How does a binder grip a surface where charged side chains crowd around a few hydrophobic ones, and water competes for every polar group? That is the problem at this site on a cytosolic fatty-acid binding protein domain-containing protein from Medioppia subpectinata.

Target sequence: MTDFTGTYKVVSADNFDAFLKELGANDDMVAKLDPSTGQLTIKKNGPVYTLIQTSAMFDREVQFELGKEYEDKHLDGSPVKGLVIADGNKLIQTACIDGKELEVVRELNGDELIVTASFNGAVANGVYQRV

Starting nanobody, numbered sequentially along its chain: QVQLVESGGGLVQAGDSLRLSCAASGLTFSIYVMGWFRQAPGREREFVASIIDNTITLYGTDSVKGRFAISRDNAKNTMYLQMNSLKPEDTAVYYCAADKFVYSEDSAGYWGQGTQVTVSS

Folding the sequences together gives this model.
């Protein structure tokens, strides 16, 4: 089982503004959510994962178990159900927002975590380095 | 019928802490994004912080994020702003706001009347 736990700092980020705009963010919110200043921490306690995202002006924490739907929120506060599965070296997160599929794939290659996020035709890419 | 009522403001010295509260009534509190704005004399109202639920927070600047903490208690229909290491530039009227998107003045549908925070040097 790939060990995804650790703290990862952003090395590069591309097209997250378009991705966030498709999710309903305006320009001011995109600036605040900008992953280029970001850090991701993944923790595991028994079957429970904790995913912590921080940046200059944004904090988010979510807990989930693999293969079990969990409760989350859209940017407008509306409820969303998420699902995370592990497939080899990938954590694959999906959710349905307004009938459209959100997908975030986090792939661990050595000390690099490659993130691909897609929604409604927009695809964002990020590279994080384990620290 | 919707009411947002701020409290906890006052006069303090630089370095002090204050905790602001916003009590909400007339709405289903748990489904709203809640936020704080502030307006200093002669300046435009600016975004301070917002909270979607207890897991997603957004702040207006790095300085605010490092010193202020937004939180909410849905059982009490109340939002809070813990303000630490206050500076004279934090002097302003602080406003509670609620809507689907509380990140700009144009996005908020409900506003409180404000509470004054004054930080002397």
């Amino acid at each position: 089982m790939t060990d995804f736990t650790g703290t990862y700092k952003v090395v590069s980020a591309d097209n997250f503004d378009a991705f966030l705009k498709e999710l309903g963010a305006n320009d001011d919110m995109v600036a605040k959510l900008d992953p280029s200043t970001g850090q991701l921490t993944i923790k595991k306690n028994g079957p429970v994962y904790t995913l912590i995202q921080t940046s200059a002006m944004f904090d988010r924490e979510v807990q989930f178990e693999l293969g079990k739907e969990y409760e989350d929120k859209h940017l407008d506060g509306s409820p969303v159900k998420g699902l995370v599965i592990a497939d080899g070296n990938k954590l694959i997160q999906t959710a349905c927002i307004d009938g459209k599929e959100l997908e975030v794939v986090r792939e661990l290659n050595g000390d690099e975590l490659i993130v691909t996020a897609s929604f409604n035709g927009a695809v964002a890419n990020g590279v994080y380095q384990r620290v | 019928q919707v009411q947002l009522v701020e409290s906890g403001g006052g006069l303090v010295q630089a370095g002090d802490s204050l905790r602001l509260s916003c009590a909400a009534s007339g709405l289903t509190f748990s489904i709203y994004v809640m936020g704080w704005f502030r307006q200093a004399p002669g300046r435009e109202r600016e975004f301070v912080a917002s909270i979607i639920d207890n897991t997603i927070t957004l702040y207006g600047t790095d300085s605010v994020k490092g010193r202020f903490a937004i939180s909410r208690d849905n059982a009490k229909n109340t939002m809070y702003l813990q303000m630490n290491s206050l500076k004279p530039e934090d002097t302003a009227v602080y406003y509670c706001a609620a809507d689907k998107f509380v990140y700009s003045e144009d996005s908020a549908g409900y506003w409180g009347q404000g509470t004054q925070v004054t930080v002397s040097s």

All structures and binding effects here come from computation, and none has been measured. Each candidate makes substitutions in the template, the best design so far. Initially, the binder's CDR2 loop forms backbone hydrogen bonds with target Met57, Asp59 and Glu61, while CDR3 reaches target Met29, Leu75 and Asp76.

What does D53Y/I56V do to the starting design? Predicted affinity decreases sharply. In the template, binder Asp53 rests against target Lys73, and binder Ile56 against target Phe58 and Arg60. The candidate has no reliable pose, and the effects of removing a charge and shortening a hydrophobic side chain cannot be separated.

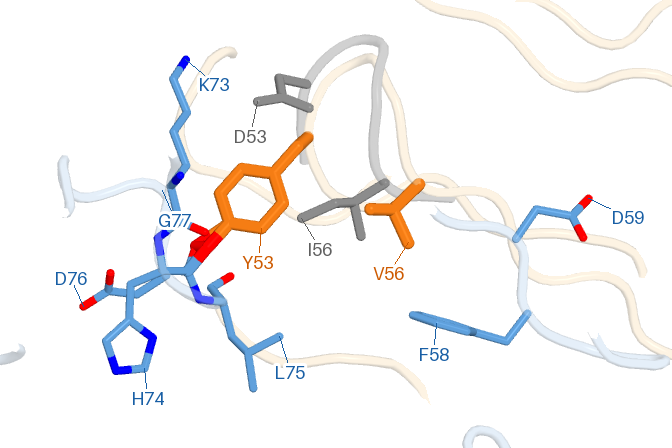
D53Y/I56V near target Phe58 and Lys73, with old side chains gray, new ones orange and target residues blue. Dashes in these pictures mark polar contacts in a single prediction; the text goes by what most predictions agree on, which may be fewer bonds.

How does F101Y fare? It is predicted to be neutral, so the template stays. Binder Phe101 touches target Leu75 and Asp76, whereas tyrosine touches only the aspartate. The added hydroxyl appears to bring no net advantage.

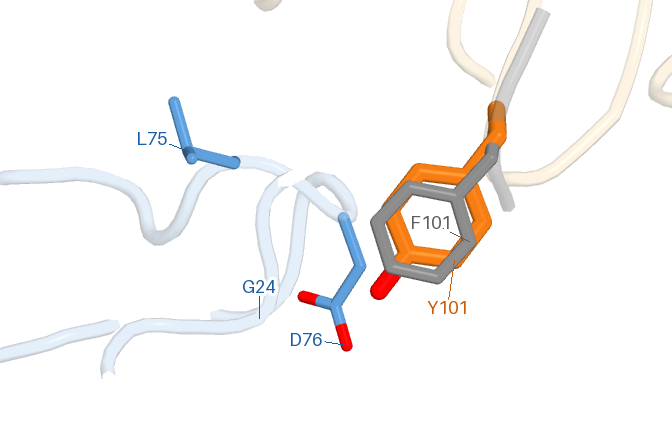
F101Y beside target Leu75 and Asp76.

What follows from L58E? The candidate scores far below the template. Binder Leu58 lies against target Lys32 and Phe58, and with glutamate no convincing complex emerges. Burying a carboxylate against an aromatic ring probably costs more than the nearby lysine can repay.

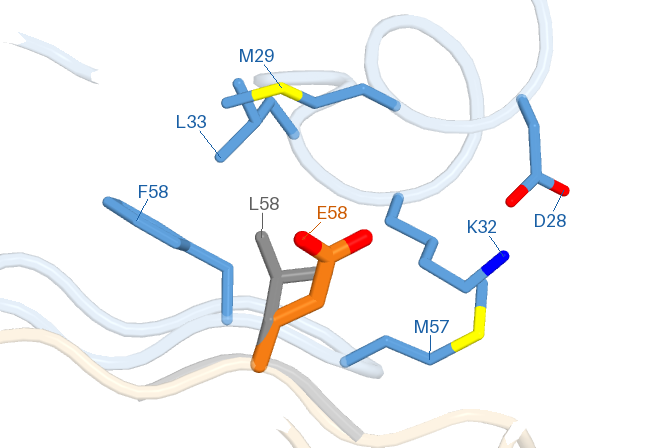
L58E overlaid on the earlier pose, near target Met29, Lys32 and Phe58.

What is the effect of T55I? Predicted affinity increases greatly, and this becomes the template. Binder Ile55 keeps threonine's backbone hydrogen bond to target Glu61 and adds packing against target Asp72 and Lys73. Even charged residues have nonpolar carbons, which isoleucine plausibly covers better.

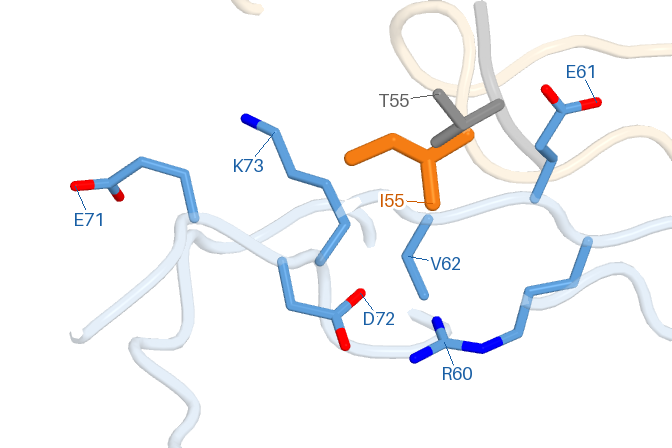
T55I among target Glu61, Asp72 and Lys73.

Where does I55N/F101Y stand? It scores below the template. Binder Asn55 adds a hydrogen bond to the backbone of target Glu61 but gives up the packing on target Asp72 and Lys73. Binder Tyr101 reaches target Met29 and Leu75 as well as Asp76. Since F101Y alone was neutral earlier, the lost isoleucine packing is the likelier cause.

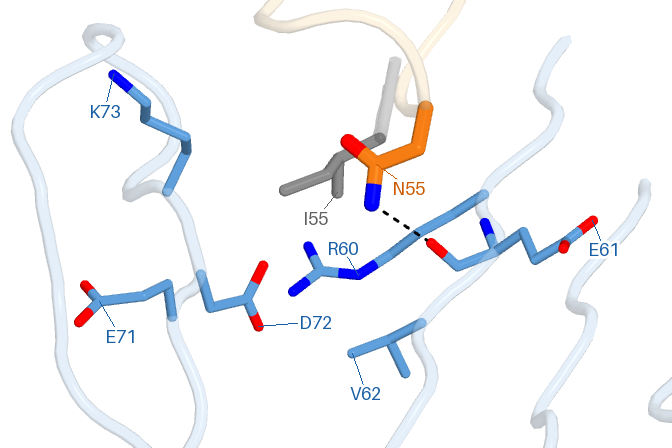
I55N with target Glu61, Asp72 and Lys73.

What comes of T57Y/Y103K? The predicted effect is positive, and both substitutions are carried forward. Binder Tyr57 retains the backbone bond to target Asp59 and now also leans on that residue. At binder position 103, lysine trades contact with target Met29 for a salt bridge to target Asp76. Binder Ile56 and Phe101 also gain contacts with target Lys73 and Ser78, respectively. Either substitution could supply the benefit.

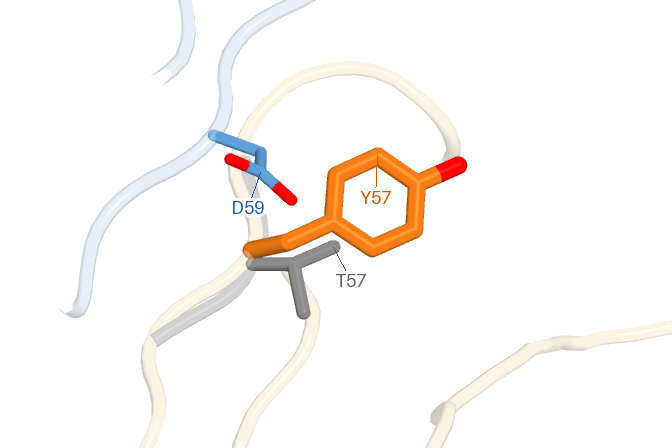
T57Y next to target Asp59.

And if I55T restores the original threonine? The candidate is expected to be a much weaker binder. The backbone bond to target Glu61 survives, but packing against target Asp72 and Lys73 disappears. Binder Ser30 and Ile56 also let go of target Lys73, suggesting that isoleucine helps seat other parts of the binder.

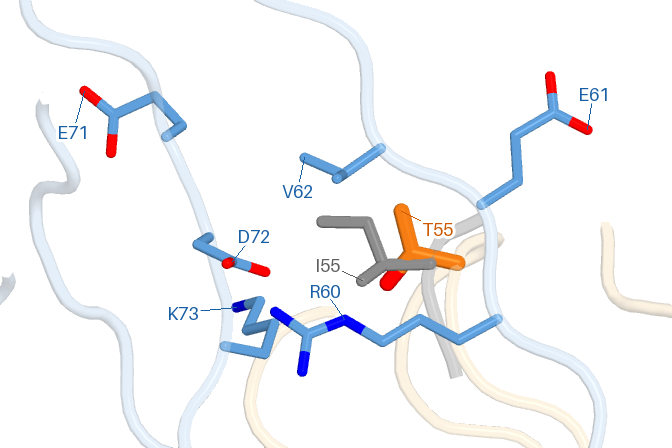
I55T alongside target Glu61, Asp72 and Lys73.

How does I52V/K103Y compare? It scores about level with the template and is not adopted. Binder Val52 touches target Lys73 and Gly77, as isoleucine does. Binder Tyr103 exchanges the salt bridge for contact with target Met29 and a hydrogen bond to the backbone of target Leu75. The two arrangements may be of similar value.

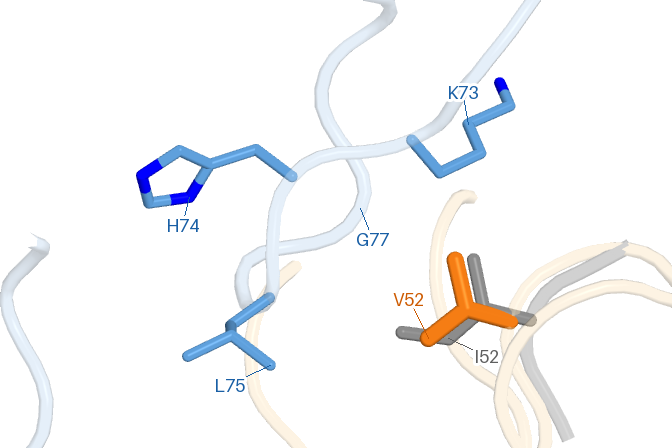
I52V near target Lys73 and Gly77.

What does I56M/Y59F bring? Predicted affinity hardly changes, and the template stands. Binder Met56 adds target Arg60 and Leu75 to its neighbors, and binder Phe59 adds packing on target Met57 while keeping their backbone bond. Meanwhile, binder Ser30 and Phe101 lose contact with target Lys73 and Ser78, respectively, perhaps offsetting these additions.

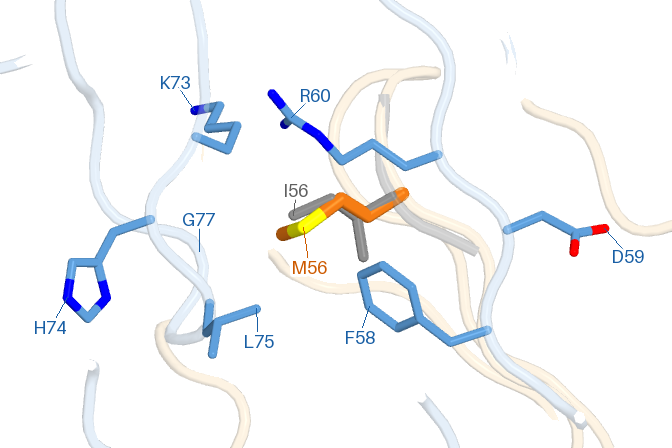
I56M among target Phe58, Arg60, Lys73 and Leu75.

What happens with I55R? It is predicted to be strongly deleterious. Binder Ile55 sits against target Asp72 and Lys73, but the arginine candidate cannot be placed with confidence. A long, positive side chain may fit poorly beside that lysine, consistent with the polar threonine and asparagine candidates also trailing isoleucine.

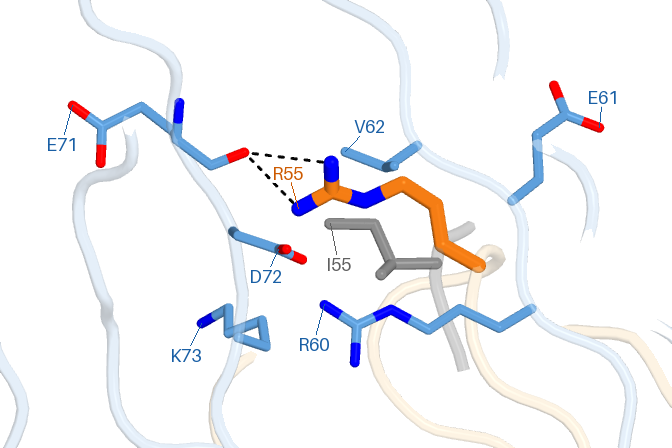
I55R near target Arg60, Asp72 and Lys73.

How does I52V/F101H turn out? It scores above the template and replaces it. Binder Val52 preserves the contacts with target Lys73 and Gly77. Binder His101 touches only target Ser78, where phenylalanine spans target Gly77 to Pro79, and binder Lys65 gains a hydrogen bond to the backbone of target Ala56. These contacts do not clearly explain the gain, and neither substitution is tested alone.

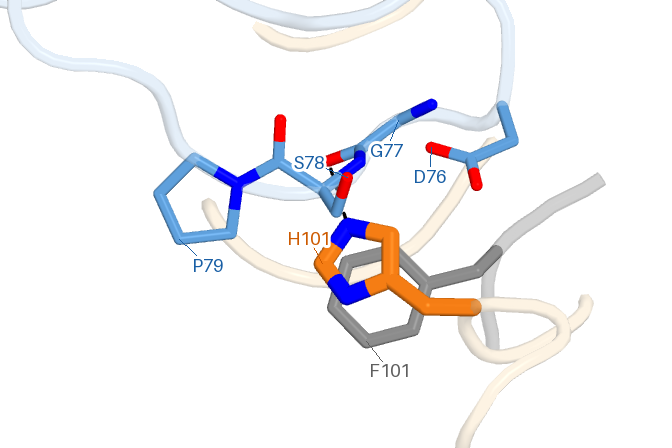
F101H beside target Gly77, Ser78 and Pro79.

What does Y59F do by itself? The predicted effect is neutral, and tyrosine stays. Binder Phe59 again keeps the backbone bond to target Met57 and packs against it. Binder Lys65 loses its contact with that methionine, while binder Ser104 gains a hydrogen bond to target Asp28. The tyrosine hydroxyl seems dispensable.

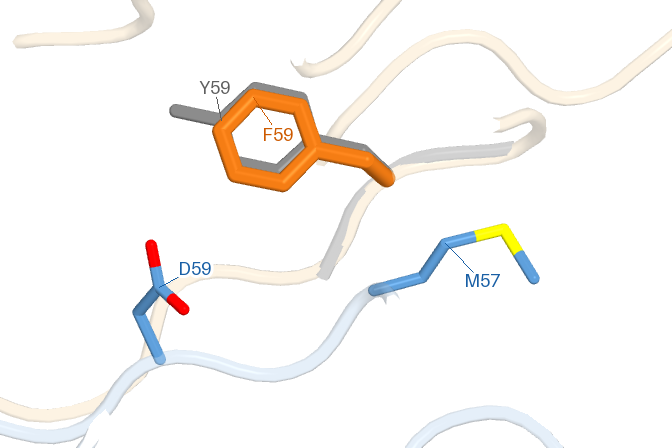
Y59F with target Met57 and Asp59.

What about V33E, in CDR1? Predicted affinity decreases. Neither valine nor glutamate makes a lasting target contact here, so direct contacts offer no explanation. Binder Val33 may instead support the binding loops.

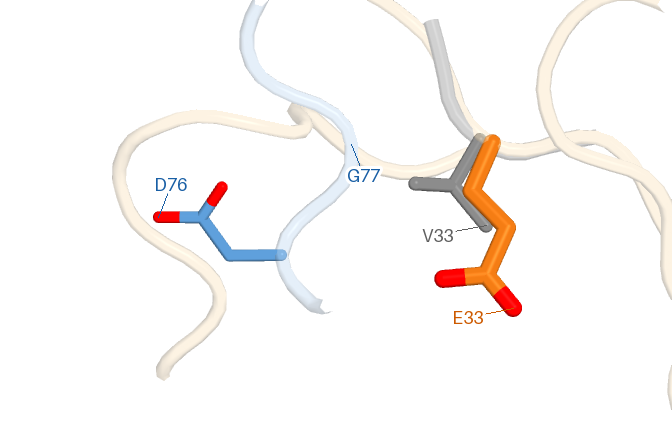
V33E with target Asp76 and Gly77.

Where does V52T/Y57V land? The candidate is expected to be a weaker binder. Binder Thr52 still touches target Lys73 and Gly77, while binder Val57 keeps the backbone bond to target Asp59 but no longer packs there. Binder Lys65 also loses its bond to target Ala56, although contacts with target Lys32 and Met57 appear elsewhere. The missing ring, threonine's polarity or both could be responsible.

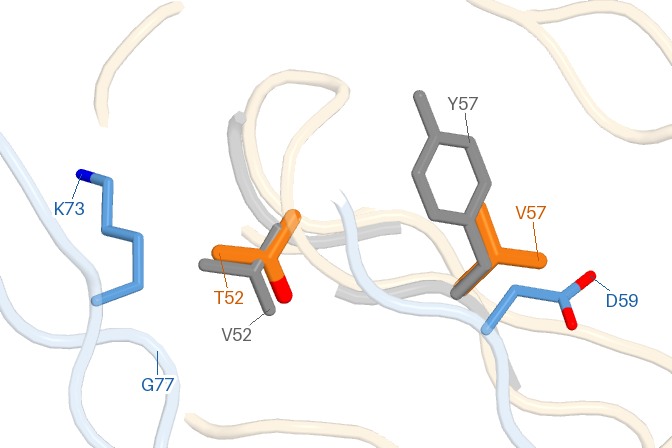
V52T/Y57V near target Asp59, Lys73 and Gly77.

How does the template respond to V33N? The predicted effect is strongly negative. Although binder Val33 has no stable target partner, the asparagine candidate lacks a dependable pose. Asparagine is uncharged, so charge repulsion cannot explain both results at this position. A need for a nonpolar, branched residue would fit both.

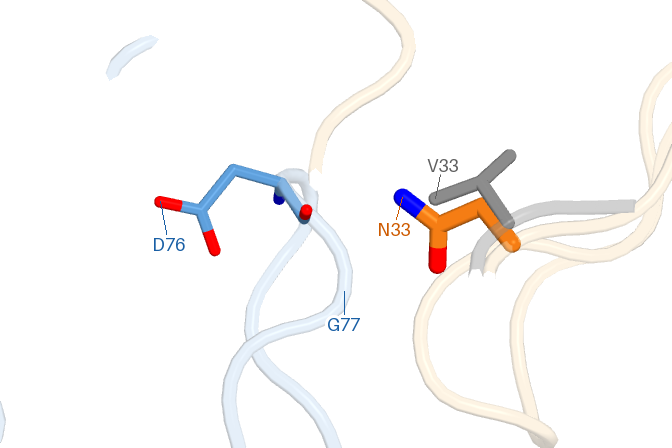
V33N overlaid on the earlier pose, with target Asp76 and Gly77.

What results from F29S? It is predicted to be beneficial and joins the template. Binder position 29 has no persistent target contact before or after. However, binder Tyr32 now settles against target Gly77, Ser78 and Pro79, while binder Ile55 loses touch with target Asp72. Removing the bulky ring may let CDR1 rearrange toward the target.

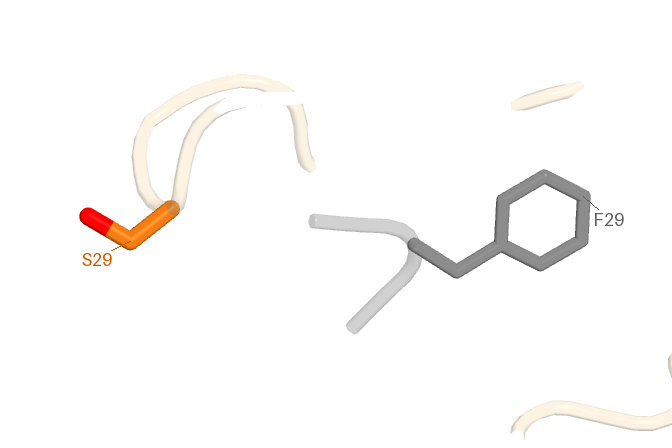
F29S, with the old binder laid onto the new pose.

What does Y59P change? The candidate scores far below the template. Binder Tyr59 pairs its backbone with target Met57, and proline leaves no trustworthy pose. Proline lacks an amide hydrogen and restricts backbone shape, so it probably disrupts this pairing.

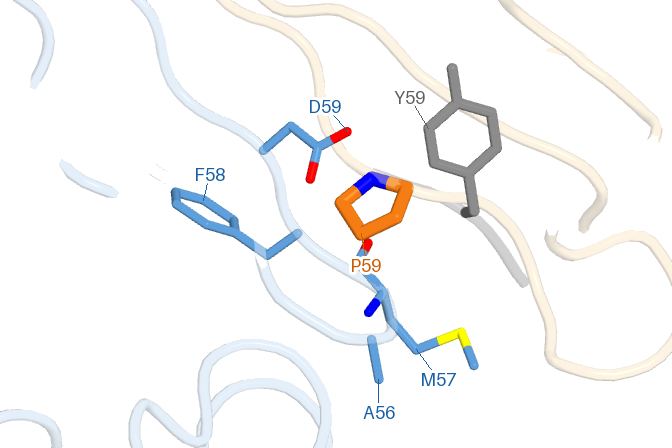
Y59P overlaid on the earlier pose, beside target Met57, Phe58 and Asp59.

How does N54E/Y59N perform? Predicted affinity decreases steeply. In the template, binder Asn54 only grazes target Glu61, and binder Tyr59 bonds to target Met57. The candidate's placement is uncertain. Repulsion between the glutamates or loss of the aromatic ring could be the cause, but the pair cannot distinguish them.

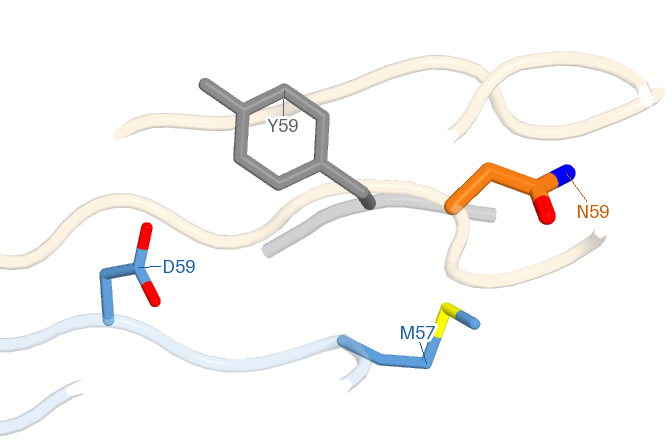
Y59N overlaid on the earlier pose, near target Met57 and Asp59.

The best design overall carries F29S/I52V/T55I/T57Y/F101H/Y103K. It scores far above the starting nanobody, and its interface is predicted with confidence.

Its sequence: QVQLVESGGGLVQAGDSLRLSCAASGLTSSIYVMGWFRQAPGREREFVASIVDNIIYLYGTDSVKGRFAISRDNAKNTMYLQMNSLKPEDTAVYYCAADKHVKSEDSAGYWGQGTQVTVSS

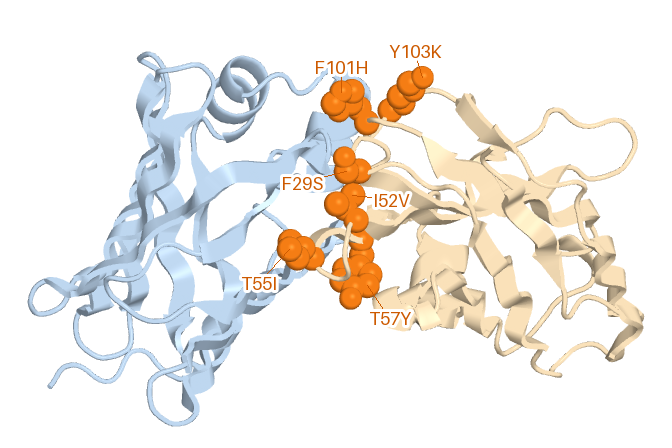
The final complex, with the target pale blue, the binder pale orange and side chains that differ from the start as orange spheres.

The predictions favor a binder whose CDR2 positions 55, 57 and 59 pair through their backbones with target Glu61, Asp59 and Met57. Around that pairing they favor hydrophobic packing, most clearly binder Ile55 against target Lys73 and binder Leu58 against target Met29, Lys32 and Phe58. Binder position 59 accepts tyrosine or phenylalanine, while position 52 appears to accept isoleucine or valine, and position 56 isoleucine or methionine. Binder Tyr57, His101 and Lys103 have support only as members of pairs.

In the final model, binder Asp53 forms a salt bridge with target Lys73, and CDR3 holds target Asp76. In CDR1, the predictions prefer valine at position 33 and the small serine at position 29, with binder Tyr32 covering target Gly77 to Pro79. They disfavor polar or charged side chains at binder positions 33 and 55, glutamate at 58 and proline at 59.